Side-chain choices for a minibinder against a 2Fe-2S ferredoxin

The site on this target, a 2Fe-2S ferredoxin-type domain-containing protein from Pseudomonadota, posed a problem of mixed chemistry. Its helices set methionines and aromatic rings beside acidic side chains, and its loops added a run of small residues rich in alanine and cysteine. A binder had to cover greasy surface while accommodating charges that are costly to take out of water.

Target sequence: MLGCFLLIKVIFITDSDGKEFIVNCPSGKTLMEVAYKNNIPGIIAECGGACACATCHVIIDDDWIEHVELPNSMEDDMLDFAYDRQENSRLSCQIKLDERLNGLIVHIPPKQN

Starting binder, a helical design of 89 residues: SEEAEMVRLMRRLVQEYVDRNDLPEQIRAYFLSPDFHEKMENLFLKHFREAKAKGMSRKEIVRMLREYSESLLRRFMEMKLQQMARMAQ

Predicted starting complex, target first:
Amino acid sequence: MLGCFLLIKVIFITDSDGKEFIVNCPSGKTLMEVAYKNNIPGIIAECGGACACATCHVIIDDDWIEHVELPNSMEDDMLDFAYDRQENSRLSCQIKLDERLNGLIVHIPPKQN
Amino acid sequence: SEEAEMVRLMRRLVQEYVDRNDLPEQIRAYFLSPDFHEKMENLFLKHFREAKAKGMSRKEIVRMLREYSESLLRRFMEMKLQQMARMAQ
Repeated sequence: MLGCFLLIKVIFITDSDGKEFIVNCPSGKTLMEVAYKNNIPGIIAECGGACACATCHVIIDDDWIEHVELPNSMEDDMLDFAYDRQENSRLSCQIKLDERLNGLIVHIPPKQN
Repeated sequence: SEEAEMVRLMRRLVQEYVDRNDLPEQIRAYFLSPDFHEKMENLFLKHFREAKAKGMSRKEIVRMLREYSESLLRRFMEMKLQQMARMAQ
């Protein structure tokens, strides 16, 4: 039983329709890897449409802003290319999930660039 | 003006990157698109203004912007290639 504490919960909310997708995943994965593995809409589908770069854009829920590190300068610059960038925007490929993020809520914008 | 010179530098560096690397056509077209250029210009000017405010010489600023453009273009290329690989699975 003691080895099972490596799973964390992540909640994806698609802003287009408000649907919630609750997944449990191992610590150490990136948010993008988890979204891809669980077929979360709005991240992978936009990549399939020959979209511009920065197609892994997510918005950190207001309740979680202080728990997630701010983007470094390169990610901050890359976010300028994302659709409708917000103050709490991140690239999901840059968020490594660990136990401190158990219960993390992220929003998937209605469109990716 | 100095800012106009930095925009011309940006365009030259992007073209040099595209010419130097054997990029898939989708990525090449993206880097040469007007939307990408507009956003890249804004970033170049942001970093130019910050470096100038710190007292960096023109020579130092140009060197920094060359390194910056290389890093940024490589990151976008890597992201696009990763996307393409996932779609092929």

All structures and binding outcomes here were computed, not measured. Each design made one swap in the working design, meaning the best binder up to that point.

L43A shortened the binder's Leu43, which lay on helix 3 against target Asp77 and Phe81. Against the working design, L43A likely lost on binding. The complex could no longer be modelled with confidence, which suggested that the leucine's bulk helped seat the binder.

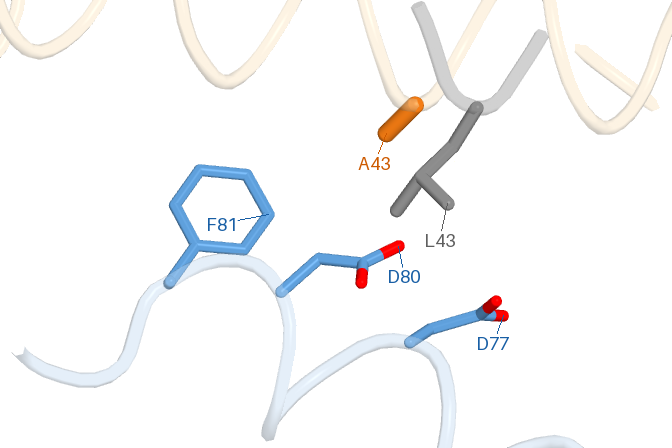
L43A beside target Asp77, Asp80 and Phe81, with the old side chain in gray, the new one in orange and target residues in blue. These views use one predicted model apiece and draw its polar contacts as dashes; the text follows the consensus of the predictions, so the two can differ.

Y30F removed the hydroxyl from Tyr30, a residue on binder helix 2 that touched target Ala52. The variant's predicted binding paralleled that of the working design. Phenylalanine made no consistent contact with the target, so both the hydroxyl and the touch on Ala52 seemed dispensable. Tyrosine stayed.

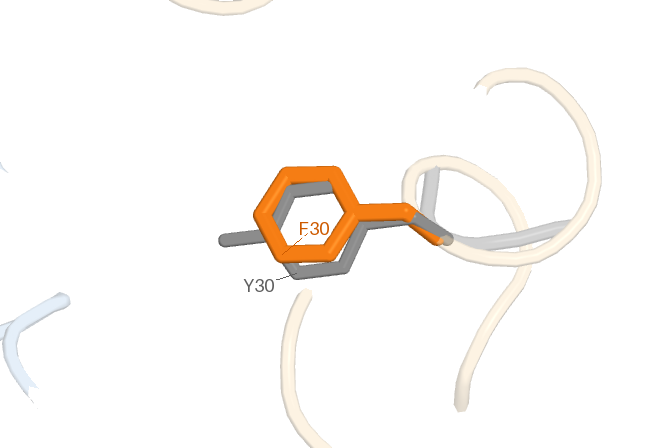
Y30F, with the old binder laid onto the new pose and no target residue near enough to draw.

H47Y put a larger ring in place of His47, which hydrogen-bonded from binder helix 3 to target Asp77. Binding-wise, the variant was predicted to be unchanged. Tyrosine kept the bond and also leaned on Asp77, while binder Met79 picked up target Leu91. Either ring apparently served the carboxylate well enough, and histidine was retained.

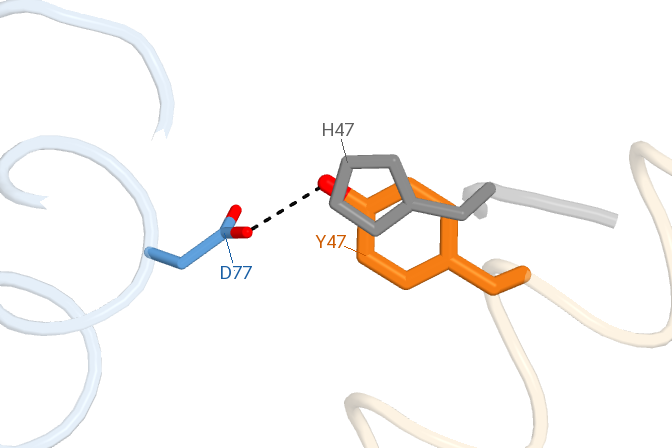
H47Y beside target Asp77.

S71E lengthened and charged Ser71, which sat on binder helix 4 and only grazed target Met74. This variant was expected to bind the target better. Glutamate rested against Met74, and binder Gln82 gained contact with target Met32. Because methionine has no charge to pair with, the benefit plausibly came from the reach of glutamate's carbon chain. Glu71 was carried forward.

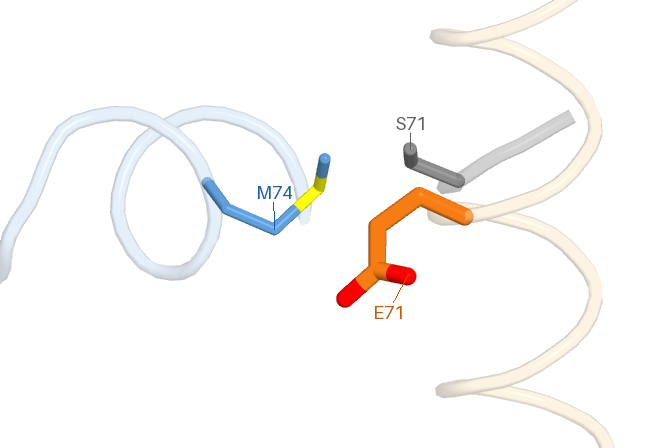
S71E next to target Met74.

Q82W placed a bulky indole on binder helix 4, where Gln82 now met target Met32. Applied to this binder, it was predicted to be detrimental to binding. The binder took up a different pose, with tryptophan against target Glu46, Cys47 and Gly48. The ring may have favored another patch at the expense of the overall fit, and the swap was dropped.

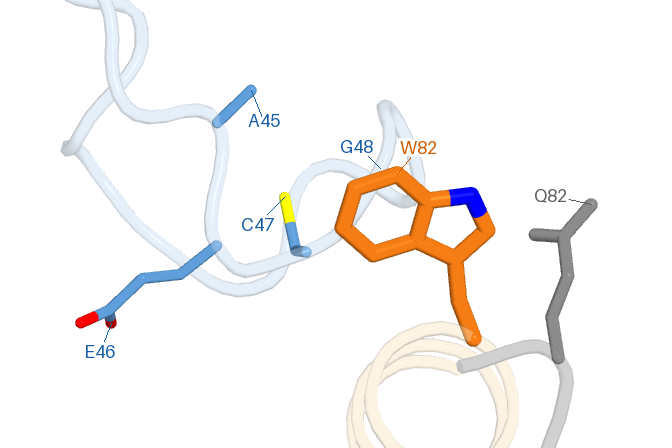
Q82W near target Ala45, Glu46, Cys47 and Gly48, with the old binder laid onto the new pose.

Q26K added a positive charge to binder helix 2, where Gln26 brushed target Cys51. With Q26K in place, the modelled target was engaged about as well as by the working design. Lysine only skimmed target Gly49, while binder Met79 and Lys80 let go of target Thr55 and Ala54, respectively. The position seemed too peripheral to matter much, and glutamine remained.

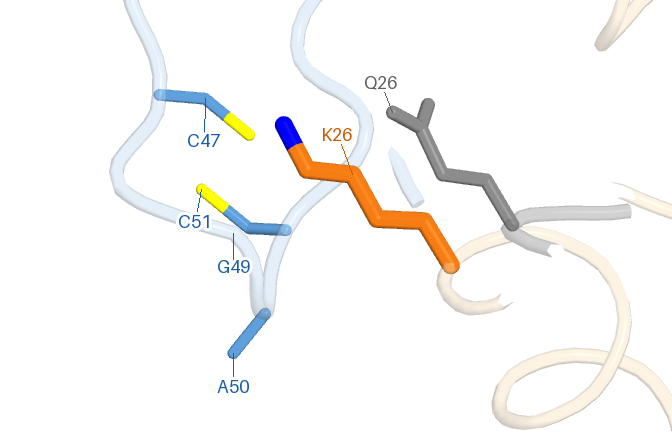
Q26K near target Cys47, Gly49, Ala50 and Cys51.

R75V substituted a short, branched side chain for Arg75, which stretched from binder helix 4 across target Met74 and Met78. It likely lost to the working design on binding. Valine reached only Met78, and the contacts of binder Met79 with target Thr55 and binder Lys80 with target Ala54 disappeared. Arginine's length, or its charge near an acidic helix, probably offered something that a small hydrophobic group could not.

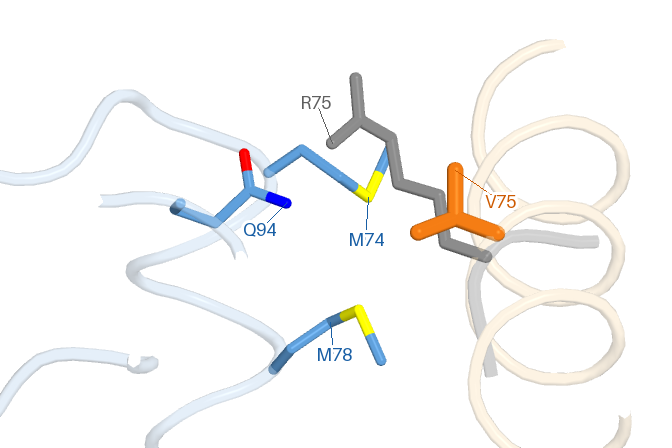
R75V with target Met74, Met78 and Gln94.

L43F enlarged the binder's Leu43 where it met target Asp77 and Phe81. In computed binding, the variant underperformed the working design. Phenylalanine kept both partners, but the pose shifted. New contacts included a salt bridge from binder Lys46 to target Asp76, while binder Leu72, Lys80 and Gln82 came off target Met74, Ala54 and Met32, respectively. Making room for the ring appeared to unsettle helix 4.

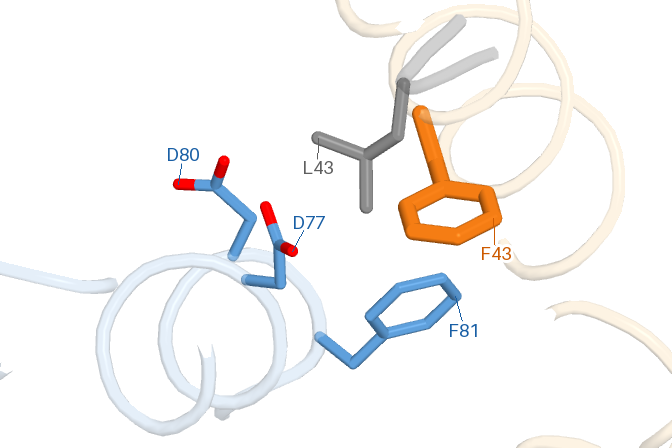
L43F with target Asp77, Asp80 and Phe81.

R86M took the charge off Arg86, which lay against target Tyr36 near the end of binder helix 4. Predicted binding was improved. Methionine touched both Met32 and Tyr36 of the target, and its backbone hydrogen-bonded to Tyr36. Binder Gln83 gained a hydrogen bond to target Thr55, although binder Met79 left Thr55 and binder Lys80 left target Ala54. A flexible, nonpolar chain probably suited this methionine and aromatic patch better. Met86 joined the working design.

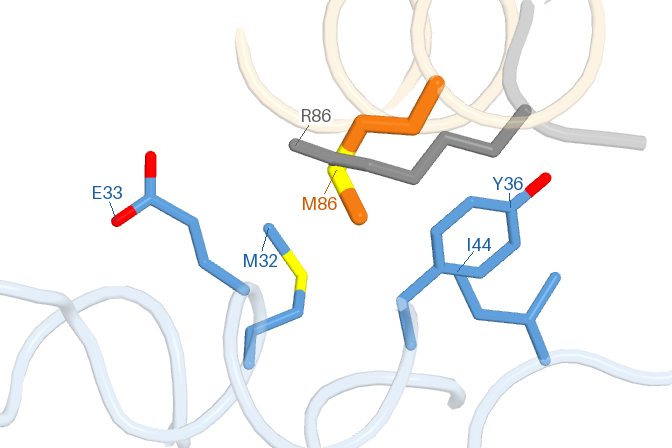
R86M among target Met32, Glu33, Tyr36 and Ile44.

R75K exchanged the binder's Arg75, still lying across target Met74 and Met78, for another long cation. This variant was expected to bind about the same. Lysine touched only Met78, just as valine had, so losing Met74 did not by itself explain valine's result. Length or positive charge seemed the more important feature. Arginine was kept.

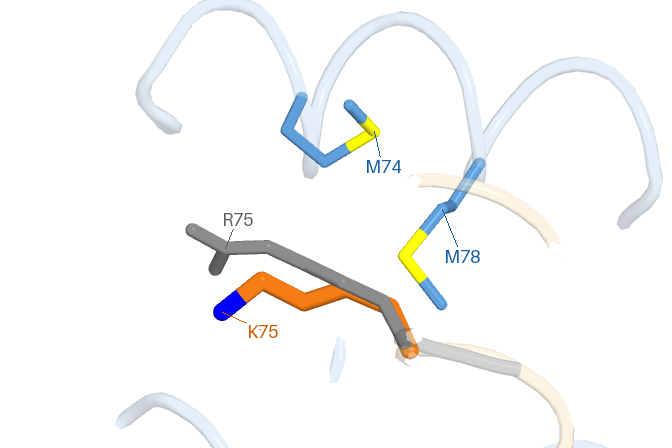
R75K beside target Met74 and Met78.

Y30S removed the whole ring of binder Tyr30, which rested on target Ala52. The swap was predicted to be detrimental to binding. Serine found no lasting partner, and the binder moved: its Met79 traded target Cys56 and Met78 for Ala52 and Ala54, its Phe76 also left Met78, and its Lys39 hydrogen-bonded to the backbone of target Asp80. Since phenylalanine had been tolerated without a stable target contact, the ring may have braced the binder's own structure.

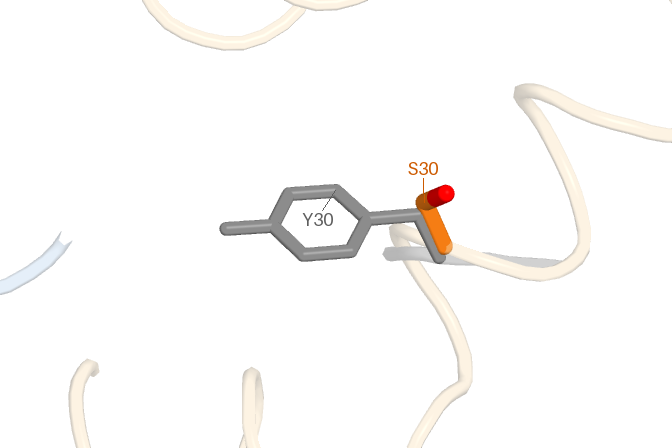
Y30S, with the old binder overlaid on the new pose and no target residue close enough to show.

L43R brought a positive charge to binder position 43, where leucine contacted target Asp77 and Phe81. With L43R in place, the target was engaged worse in the prediction than by the working design. Arginine formed salt bridges with target Asp77 and Asp80 and still touched Phe81, but binder Lys46 lost its own bridge to Asp77, and binder Gln83 its bond to target Thr55. The new ion pairs may have competed with an existing one while sacrificing leucine's compact fit.

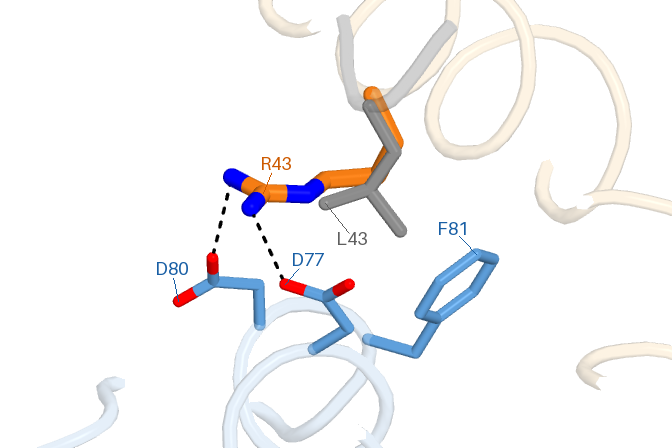
L43R alongside target Asp77, Asp80 and Phe81.

K80M replaced Lys80 on binder helix 4, then touching target Ala52, with an uncharged chain of similar length. Against the working design, K80M likely won on binding. Methionine settled on target Ala54. This alanine and cysteine stretch offered no acidic side chain to pair with lysine, so a nonpolar residue was probably easier to bury there. Met80 was carried forward.

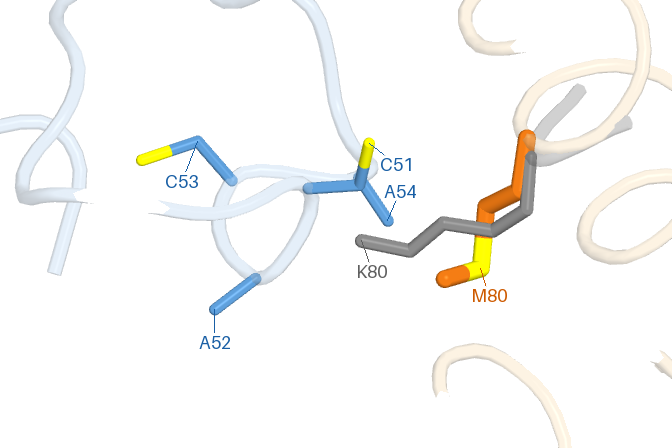
K80M by target Cys51, Ala52, Cys53 and Ala54.

M86G stripped the side chain from binder Met86, which by then spanned target Met32, Glu33 and Tyr36. The variant's modelled binding fell below that of the working design. Glycine scarcely reached Tyr36, and binder Met87 lost that ring too, though binder Tyr30 picked up target Ala52. The missing nonpolar surface was a likely cause, and glycine may also have frayed the end of the helix.

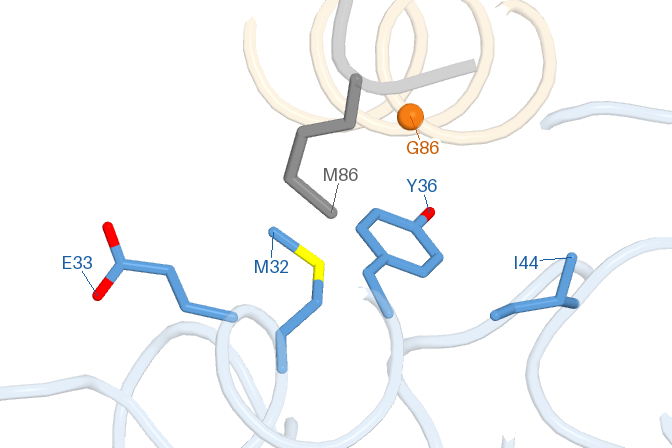
M86G with target Met32, Glu33, Tyr36 and Ile44.

F76I put a branched aliphatic chain in place of Phe76, which pressed from binder helix 4 against target Met78 and Phe81. Applied to this binder, it was predicted to harm binding. Isoleucine kept both partners, while binder Met80 gained target Cys51 and binder Met87 lost target Tyr36. These contacts did not clearly explain the result, though a broad, flat ring may have filled the space better.

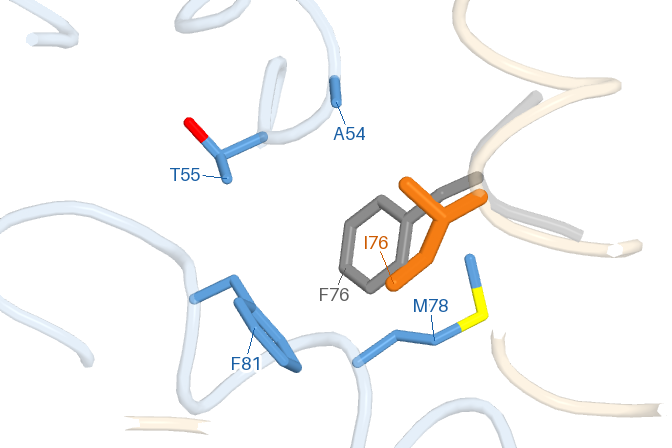
F76I with target Ala54, Thr55, Met78 and Phe81.

Q82W was tried again, now in a binder carrying Met80 and Met86, with Gln82 still against target Met32. The target was predicted to be engaged about as well as by the working design. Tryptophan covered target Met32 and Glu33, but binder Met86 lost those same residues and binder Met87 lost target Tyr36. The ring seemed merely to take over its neighbor's surface, and glutamine stayed. The contrast with the earlier Q82W suggested that its effect depended on the surrounding binder sequence.

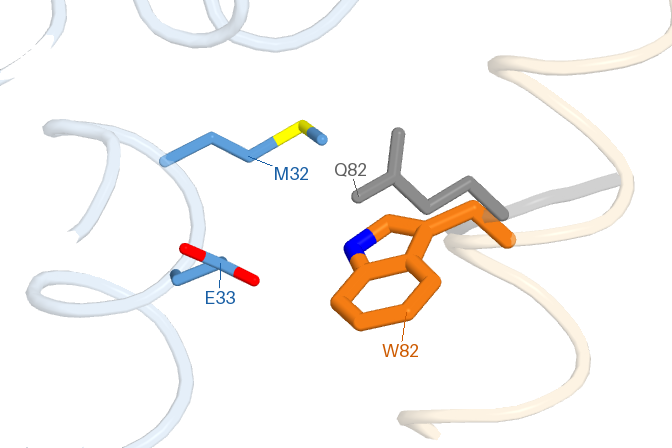
Q82W beside target Met32 and Glu33.

The best design overall combined S71E, R86M and K80M. Its predicted binding was far better than that of the start, and its interface was modelled with confidence.

Final sequence: SEEAEMVRLMRRLVQEYVDRNDLPEQIRAYFLSPDFHEKMENLFLKHFREAKAKGMSRKEIVRMLREYSEELLRRFMEMMLQQMAMMAQ

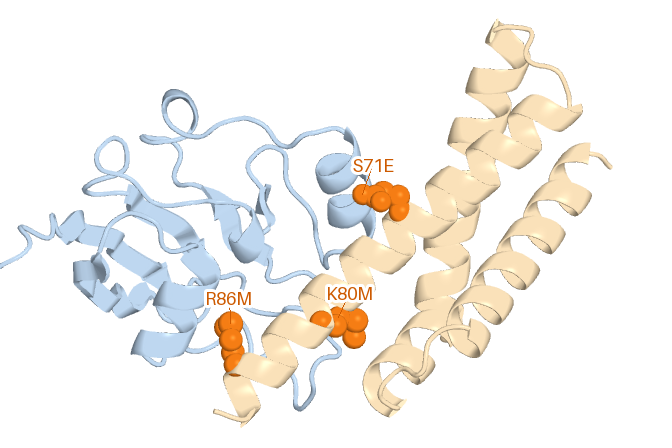
The whole final complex, with the target in pale blue, the binder in pale orange and the side chains that differ from the start as orange spheres.

The predictions favored a closely fitted nonpolar core over target Met74, Met78 and Phe81. Binder position 43 did best with leucine, ahead of smaller, aromatic and charged alternatives, and position 76 did better with phenylalanine than isoleucine. Beside that core, long side chains suited the target's methionines: glutamate at binder position 71, and arginine or lysine at 75. Target Asp77 was met by a salt bridge from binder Lys46 and hydrogen bonds from binder His47 and Tyr68, although only position 47 was varied, and it accepted tyrosine equally well.

Farther along binder helix 4, the predictions favored methionine over the original cations, at position 80 against target Ala54 and at 86 against target Met32 and Tyr36. Binder Met79 and Met87 extended this nonpolar face but were not themselves tested. An aromatic ring at binder position 30 was worth keeping despite its limited contact with the target. The changes to avoid were cutting back the side chains at binder positions 30, 43, 75, 76 and 86, trading Leu43 for extra salt bridges, and adding tryptophan at 82, which at best made no difference to predicted binding.